Variants of a nanobody against a GNAT family acetyltransferase

The target is an acetyltransferase (GNAT) family protein from Lachnospiraceae: MRVVLKPVERDDITDKVMARFEQPQTTYYFITNGDEEVGVIRIVDKKDGSRKRISPIWVMSEYRNKGYARQAILEAERVYGANDWCLETILQEKGNLHLYESLGYHQTGRIDKINDRMDIVYYEKD

The starting nanobody, numbered sequentially rather than by an antibody scheme: QVQLVESGGGLVQAGGTLKLSCAASGSSFRISAMAWYRQAPGKQRELVASITSSGRTEYADSVKGRFTISKDNAENTLYLRMNSLKPEDTAVYYCKASLNLFFLGLQYWGQGTQVTVSS

Here is the predicted structure of the unmutated complex.
Amino acid sequence: MRVVLKPVERDDITDKVMARFEQPQTTYYFITNGDEEVGVIRIVDKKDGSRKRISPIWVMSEYRNKGYARQAILEAERVYGANDWCLETILQEKGNLHLYESLGYHQTGRIDKINDRMDIVYYEKD
Amino acid sequence: QVQLVESGGGLVQAGGTLKLSCAASGSSFRISAMAWYRQAPGKQRELVASITSSGRTEYADSVKGRFTISKDNAENTLYLRMNSLKPEDTAVYYCKASLNLFFLGLQYWGQGTQVTVSS
Repeated sequence: MRVVLKPVERDDITDKVMARFEQPQTTYYFITNGDEEVGVIRIVDKKDGSRKRISPIWVMSEYRNKGYARQAILEAERVYGANDWCLETILQEKGNLHLYESLGYHQTGRIDKINDRMDIVYYEKD
Repeated sequence: QVQLVESGGGLVQAGGTLKLSCAASGSSFRISAMAWYRQAPGKQRELVASITSSGRTEYADSVKGRFTISKDNAENTLYLRMNSLKPEDTAVYYCKASLNLFFLGLQYWGQGTQVTVSS
């Protein structure tokens, strides 16, 4: 498996999404393996001393549980540096929690309750 | 990434018929909608017709009753049948594909095919 992060072209992003895309230092990537695009990852790196942020990562259901998300995060760390990251994820998605913890992320303790089935938890990696 | 290749344009006399095709390839992501746009010289690109993955269609008022959009899902090919063509239909016609990837909306355009309607 050779996962590569391929930037999403600005001209390809719809006008409805453009407001989020225009946030400073934000890049969308396709998660690719050879000729296949299997998911997307959004990375924010403000380069102002704040943590780099993954927000979010998504792999198509047909490609889940094959290591693509892990390899995408590892590739992001290779490109941007391995230190000073943060992210948020859904507490009820237990597989995601195990993934981030196995990569050295720890929960900050902040939890935002959104509804009866969704809480947002926050992770950091030093 | 989605590649879109249009074909079927050309020169036709007013009252004539053309059928445009747009072949989509190059991505494992599901296309949620496709559309035809056109751009006449000196004008902004405008929607002509659209079709969703479920088959729901919409048309610009200027082409209703004359143009028919359809899609062959097996061949991933979009069509526009244009009847009763008028000189004001002269434009470059562009194929557009829309994808929704959970948190990211994407759009892809073809290079366009020229349609010229003579009086």

All structures and outcomes here are computed predictions, and none has been confirmed by experiment.

1. Q: Phe103, in the binder's CDR3, rests against the target's Tyr28, Val40, Ile41, Arg42, Pro56 and Trp58. What does F103S do? A: Computed binding goes down sharply, and the model finds no reliable complex. Serine is probably too small and polar to cover this largely nonpolar patch.

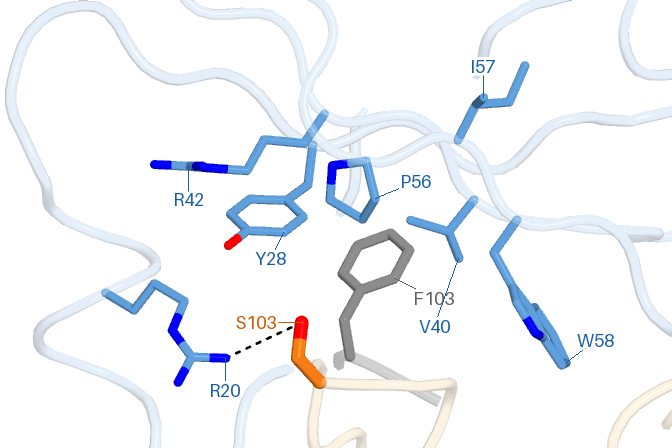
F103S near target Tyr28, Val40, Pro56 and Trp58, with the old side chain gray, the new one orange and target residues blue. The close-ups each come from a single predicted structure, whose polar contacts are dashed; some don't hold up in repeat predictions, and the text doesn't count them.

2. Q: Ser27, in the binder's CDR1, only grazes target Glu37. How does S27K fare? A: It is predicted to be strongly deleterious, with no dependable placement of the binder. Lysine might be expected to pair with glutamate, and the parent's contacts do not explain the loss.

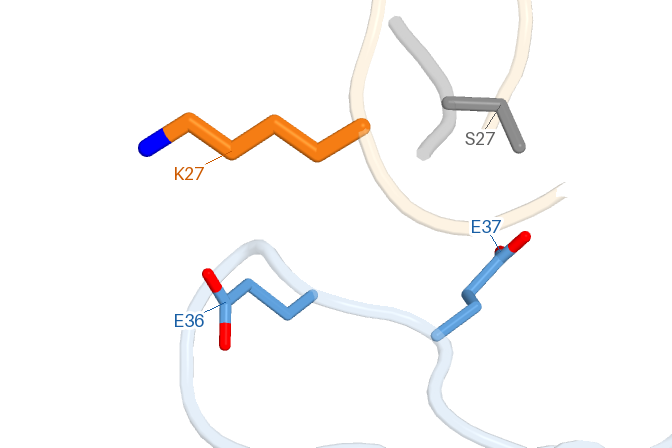
S27K beside target Glu36 and Glu37.

3. Q: The binder's Tyr108, in CDR3, lies against target Asp12. What follows from Y108A? A: The variant is far less likely to bind, by the model, and its pose is uncertain. Alanine may be unable to supply what the phenol side chain offers beside Asp12.

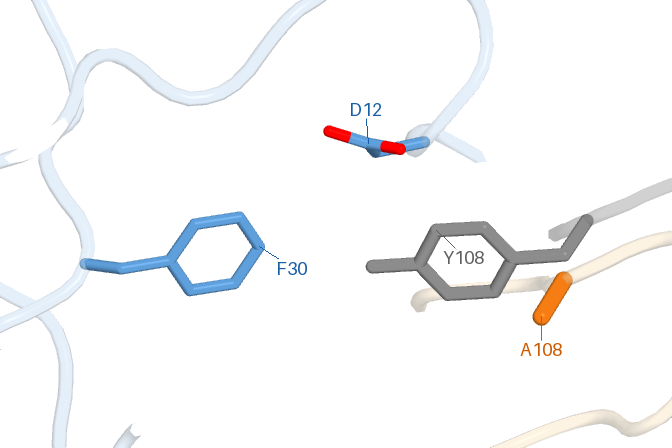
Y108A with target Asp12 and Phe30.

4. Q: The binder's Phe29, in CDR1, contacts target Phe30, Glu37, Val38, Gly39, Trp58 and Met60. What is the effect of F29Y? A: The variant is far inferior by the score and yields no trustworthy complex. The added hydroxyl may lack room or a hydrogen-bond partner in this close-fitting site.

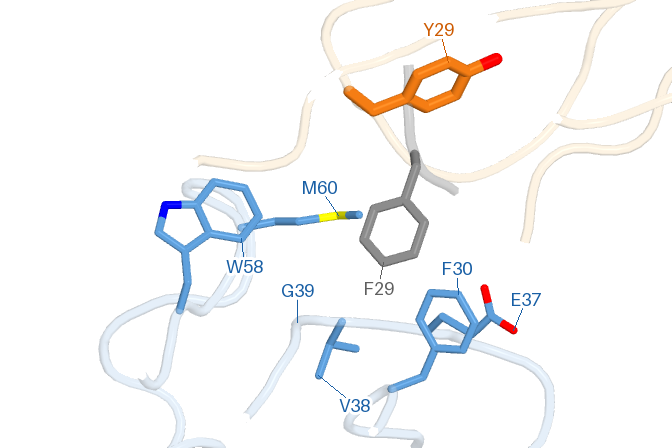
F29Y among target Phe30, Gly39, Trp58 and Met60.

5. Q: Leu106, in the binder's CDR3, touches target Asp12, Ile13 and Phe30. How does L106Y compare with the parent? A: Computed binding falls steeply, and the binder cannot be placed with confidence. A long, polar-tipped ring may fit poorly where a compact nonpolar side chain sat.

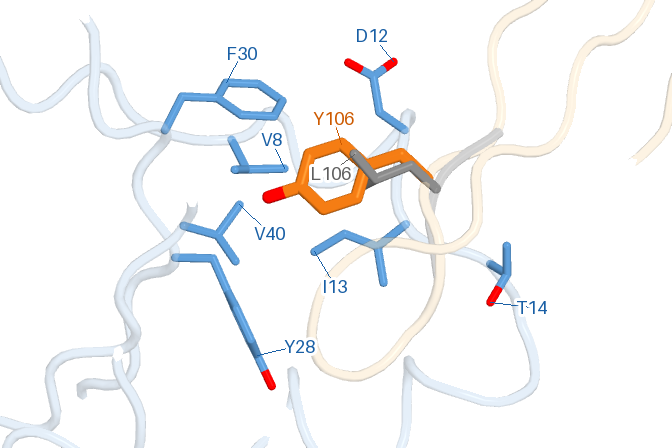
L106Y, laid onto the parent's pose, near target Asp12, Ile13 and Phe30.

6. Q: The binder's Phe102, in CDR3, leans on target Trp58 alone. What happens with F102N? A: The change is predicted to be strongly beneficial, and this variant becomes the parent. Asn102 still meets Trp58, while binder Phe103 gains a contact with target Ile57. A smaller, polar residue here may let the neighboring ring settle more fully into its site.

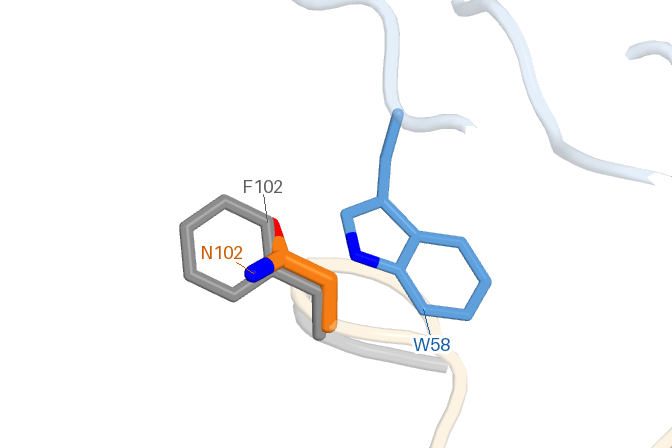
F102N beside target Trp58.

7. Q: In the parent carrying F102N, binder Leu106 still meets target Asp12, Ile13 and Phe30. What does L106R do? A: This variant is much less likely to bind, by the model, which settles on no clear pose. Although Asp12 offers an opposite charge, the arginine and tyrosine results both suggest that Ile13 and Phe30 need a compact hydrophobic partner.

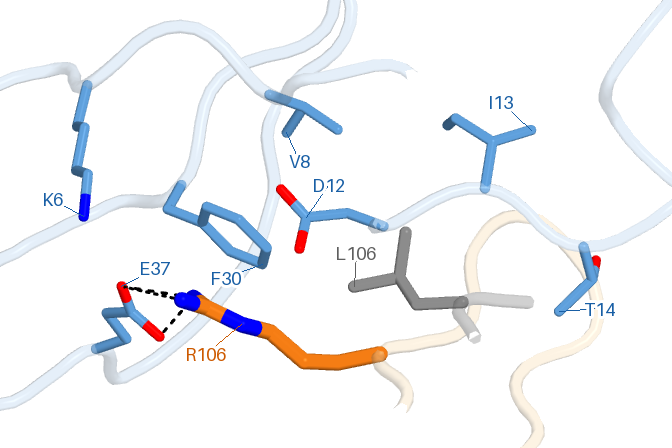
L106R near target Asp12, Ile13, Phe30 and Glu37.

8. Q: Leu101, in the binder's CDR3, sits against target Val40 and Trp58. How does L101W turn out? A: It is far inferior by the score, with no credible binding arrangement. Tryptophan keeps the position hydrophobic, but its double ring is probably too bulky for the space.

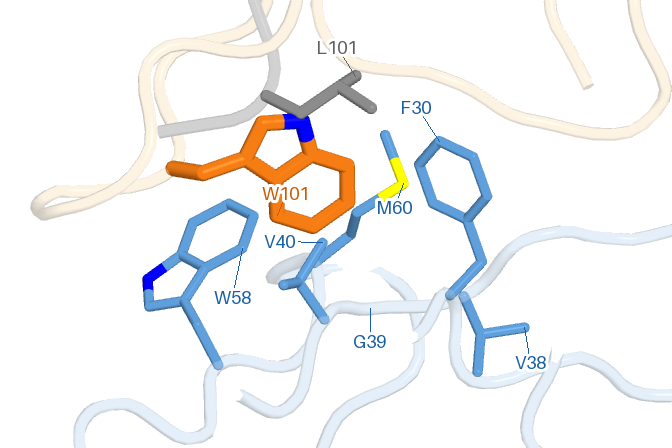
L101W near target Val40, Trp58 and Met60.

9. Q: Binder Phe103 now spans target Tyr28, Val40, Ile41, Arg42, Pro56, Ile57 and Trp58. What comes of F103R? A: Computed binding drops heavily, leaving the pose unresolved. Arginine has the reach, but it likely brings an unwelcome charge into nonpolar surroundings, close to the target's own Arg42.

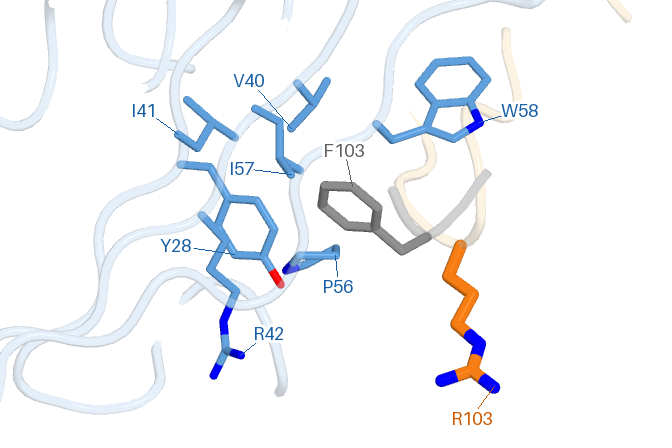
F103R among target Tyr28, Val40, Arg42 and Trp58.

10. Q: The binder's Leu104, in CDR3, nestles against target Val8, Ile13, Tyr28 and Val40. What is the result of L104V? A: The change is predicted to be highly deleterious, and no reliable complex emerges. Valine is shorter and branches nearer the backbone, so it may fall short of this hydrophobic cluster.

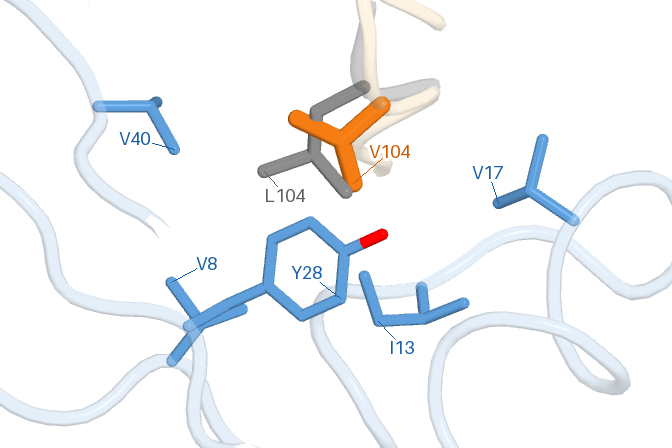
L104V with target Val8, Ile13, Tyr28 and Val40.

11. Q: Binder Phe103 covers the target strand from Val40 to Arg42, along with Tyr28 and Pro56 to Trp58. How does F103W fare? A: The variant is far less likely to bind, by the model, and its placement is doubtful. Aromatic character alone seems insufficient, perhaps because the larger ring does not match the site's shape.

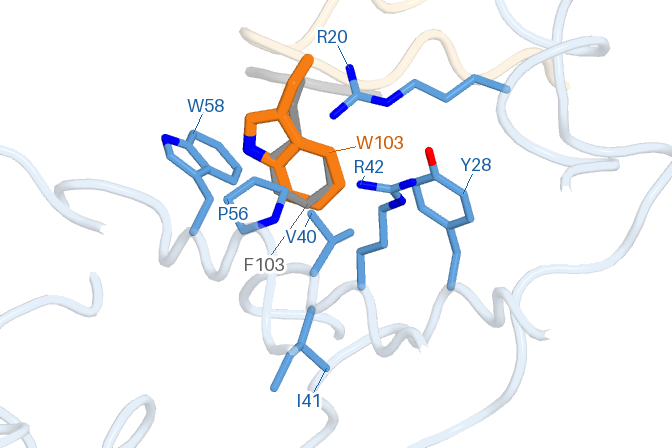
F103W near target Tyr28, Val40, Pro56 and Trp58.

12. Q: Binder Phe29 retains its contacts with target Phe30, Glu37 to Gly39, Trp58 and Met60. What does F29Y do in the parent carrying F102N? A: Computed binding again goes down sharply, without a dependable pose. The same result in two backgrounds supports the inference that this site accommodates a hydroxyl poorly.

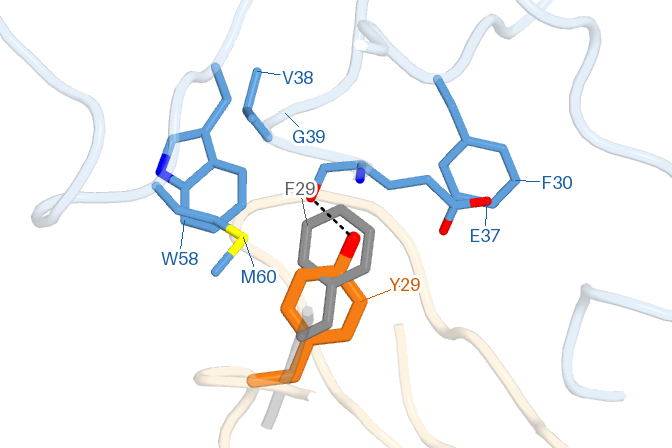
F29Y with target Phe30, Val38, Trp58 and Met60.

13. Q: Binder Tyr108 still rests on target Asp12. What follows from Y108F? A: The variant is much inferior by the score, and the complex is uncertain. Phenylalanine and alanine both lack the hydroxyl, which suggests that it matters. The parent shows no hydrogen bond from it to the target, however, so the contacts leave its role unexplained.

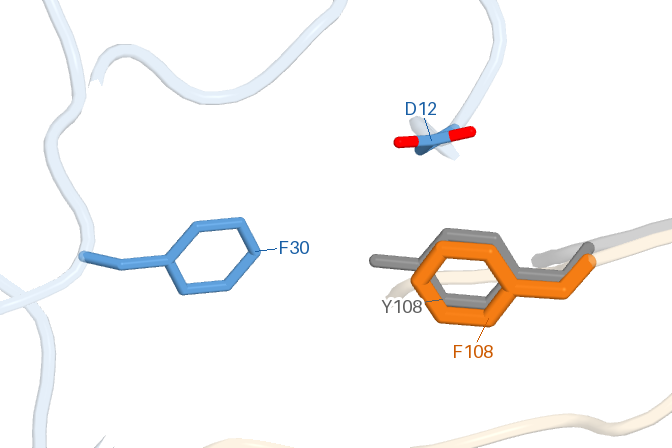
Y108F beside target Asp12 and Phe30.

14. Q: In the parent, binder Ser28 of CDR1 only brushes target Glu36, Glu37, Met60 and Tyr63. What is the effect of S28N? A: The variant is more likely to bind, by the model, and becomes the parent, now carrying F102N and S28N. Asn28 lies against target Glu37 and hydrogen-bonds to its backbone. Binder Ser27 also gains a hydrogen bond to Glu37, and binder Phe103 reaches target Phe21. Meanwhile, binder Leu104 loses target Val8, and binder Leu106 loses target Asp12. The longer amide side chain probably anchors CDR1 well enough to outweigh those losses.

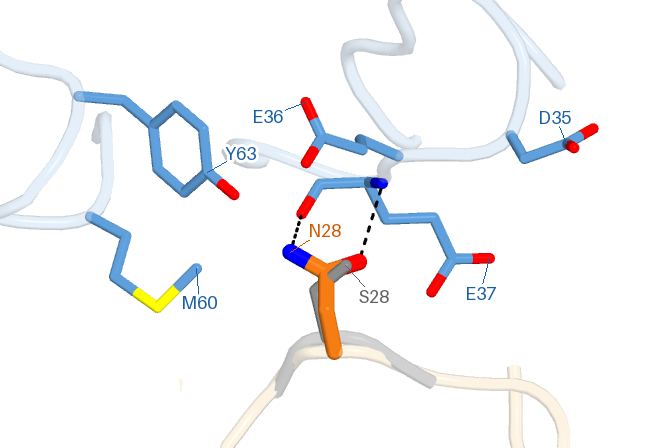
S28N near target Glu36, Glu37, Met60 and Tyr63.

15. Q: Binder Phe103 now touches target Phe21 as well as Tyr28, Val40 to Arg42 and Pro56 to Trp58. What does F103I do? A: It is predicted to be strongly deleterious. Ile103 keeps only target Val40, Pro56 and Trp58. Binder Ser27 loses its hydrogen bond to target Glu37, binder Asn28 stops packing against that residue, and binder Gln1 leaves target Phe30. A new salt bridge from binder Arg30 to target Glu62 does not compensate, nor do the restored contacts of binder Leu104 and Leu106. Together with the serine, arginine and tryptophan variants, this suggests that the site needs the size and flat shape of a phenyl ring.

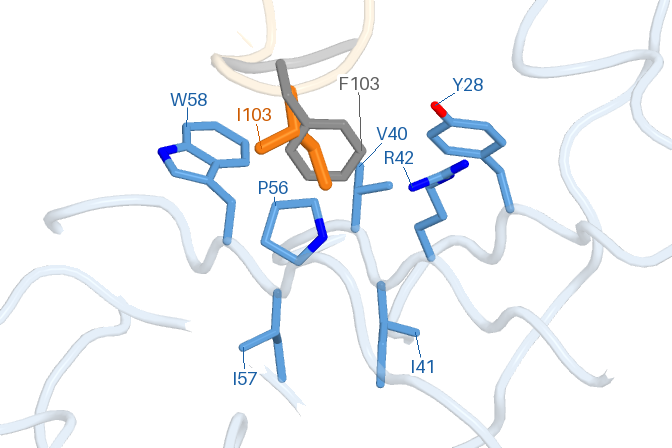
F103I among target Tyr28, Val40, Pro56 and Trp58.

16. Q: Binder Asn102 contacts target Trp58. What happens when N102F restores the original residue, with S28N in place? A: Computed binding goes down by a wide margin. Phe102 still touches Trp58, and binder Leu104 and Leu106 regain target Val8 and Asp12. However, the binder loses the Ser27 hydrogen bond and Asn28 packing at target Glu37, and its Phe103 loses target Phe21. The bulky ring may shift how both loops sit, consistent with the preference for asparagine in variant 6.

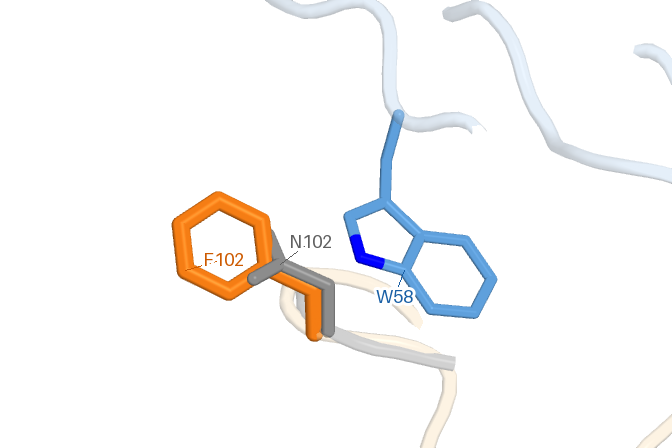
N102F beside target Trp58.

The best design overall is variant 14, which carries S28N and F102N. It is far superior to the starting nanobody by the score, and its interface is predicted with confidence.

Its sequence is: QVQLVESGGGLVQAGGTLKLSCAASGSNFRISAMAWYRQAPGKQRELVASITSSGRTEYADSVKGRFTISKDNAENTLYLRMNSLKPEDTAVYYCKASLNLNFLGLQYWGQGTQVTVSS

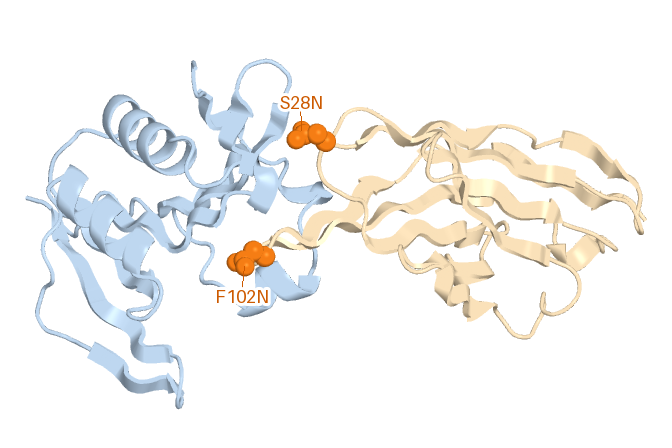
The whole final complex, with the target pale blue, the binder pale orange and the side chains that differ from the start as orange spheres.

Against this target, the predictions favor closely fitted hydrophobic side chains bordered by polar ones. The main binder anchors are Phe103, on the patch around target Tyr28, Val40, Pro56 and Trp58, and Phe29, between target Phe30 and Met60. Leucine suits binder position 101 against target Val40 and Trp58, position 104 against target Ile13, Val17, Tyr28 and Val40, and position 106 against target Ile13 and Phe30.

Among the polar positions, the predictions favor asparagine at binder 102 beside target Trp58, serine and asparagine at binder 27 and 28 for hydrogen bonds to target Glu37, and tyrosine at binder 108 beside target Asp12. Binder Gly105 and Gln107 add backbone hydrogen bonds to target Thr14 and Asp12, respectively, though neither position is varied.

The changes to avoid, by the model, are resizing or reshaping the hydrophobic anchors, adding a hydroxyl at binder 29, removing one at 108, keeping phenylalanine at 102, and placing a positive charge at 27, 103 or 106, even where an acidic target residue lies nearby.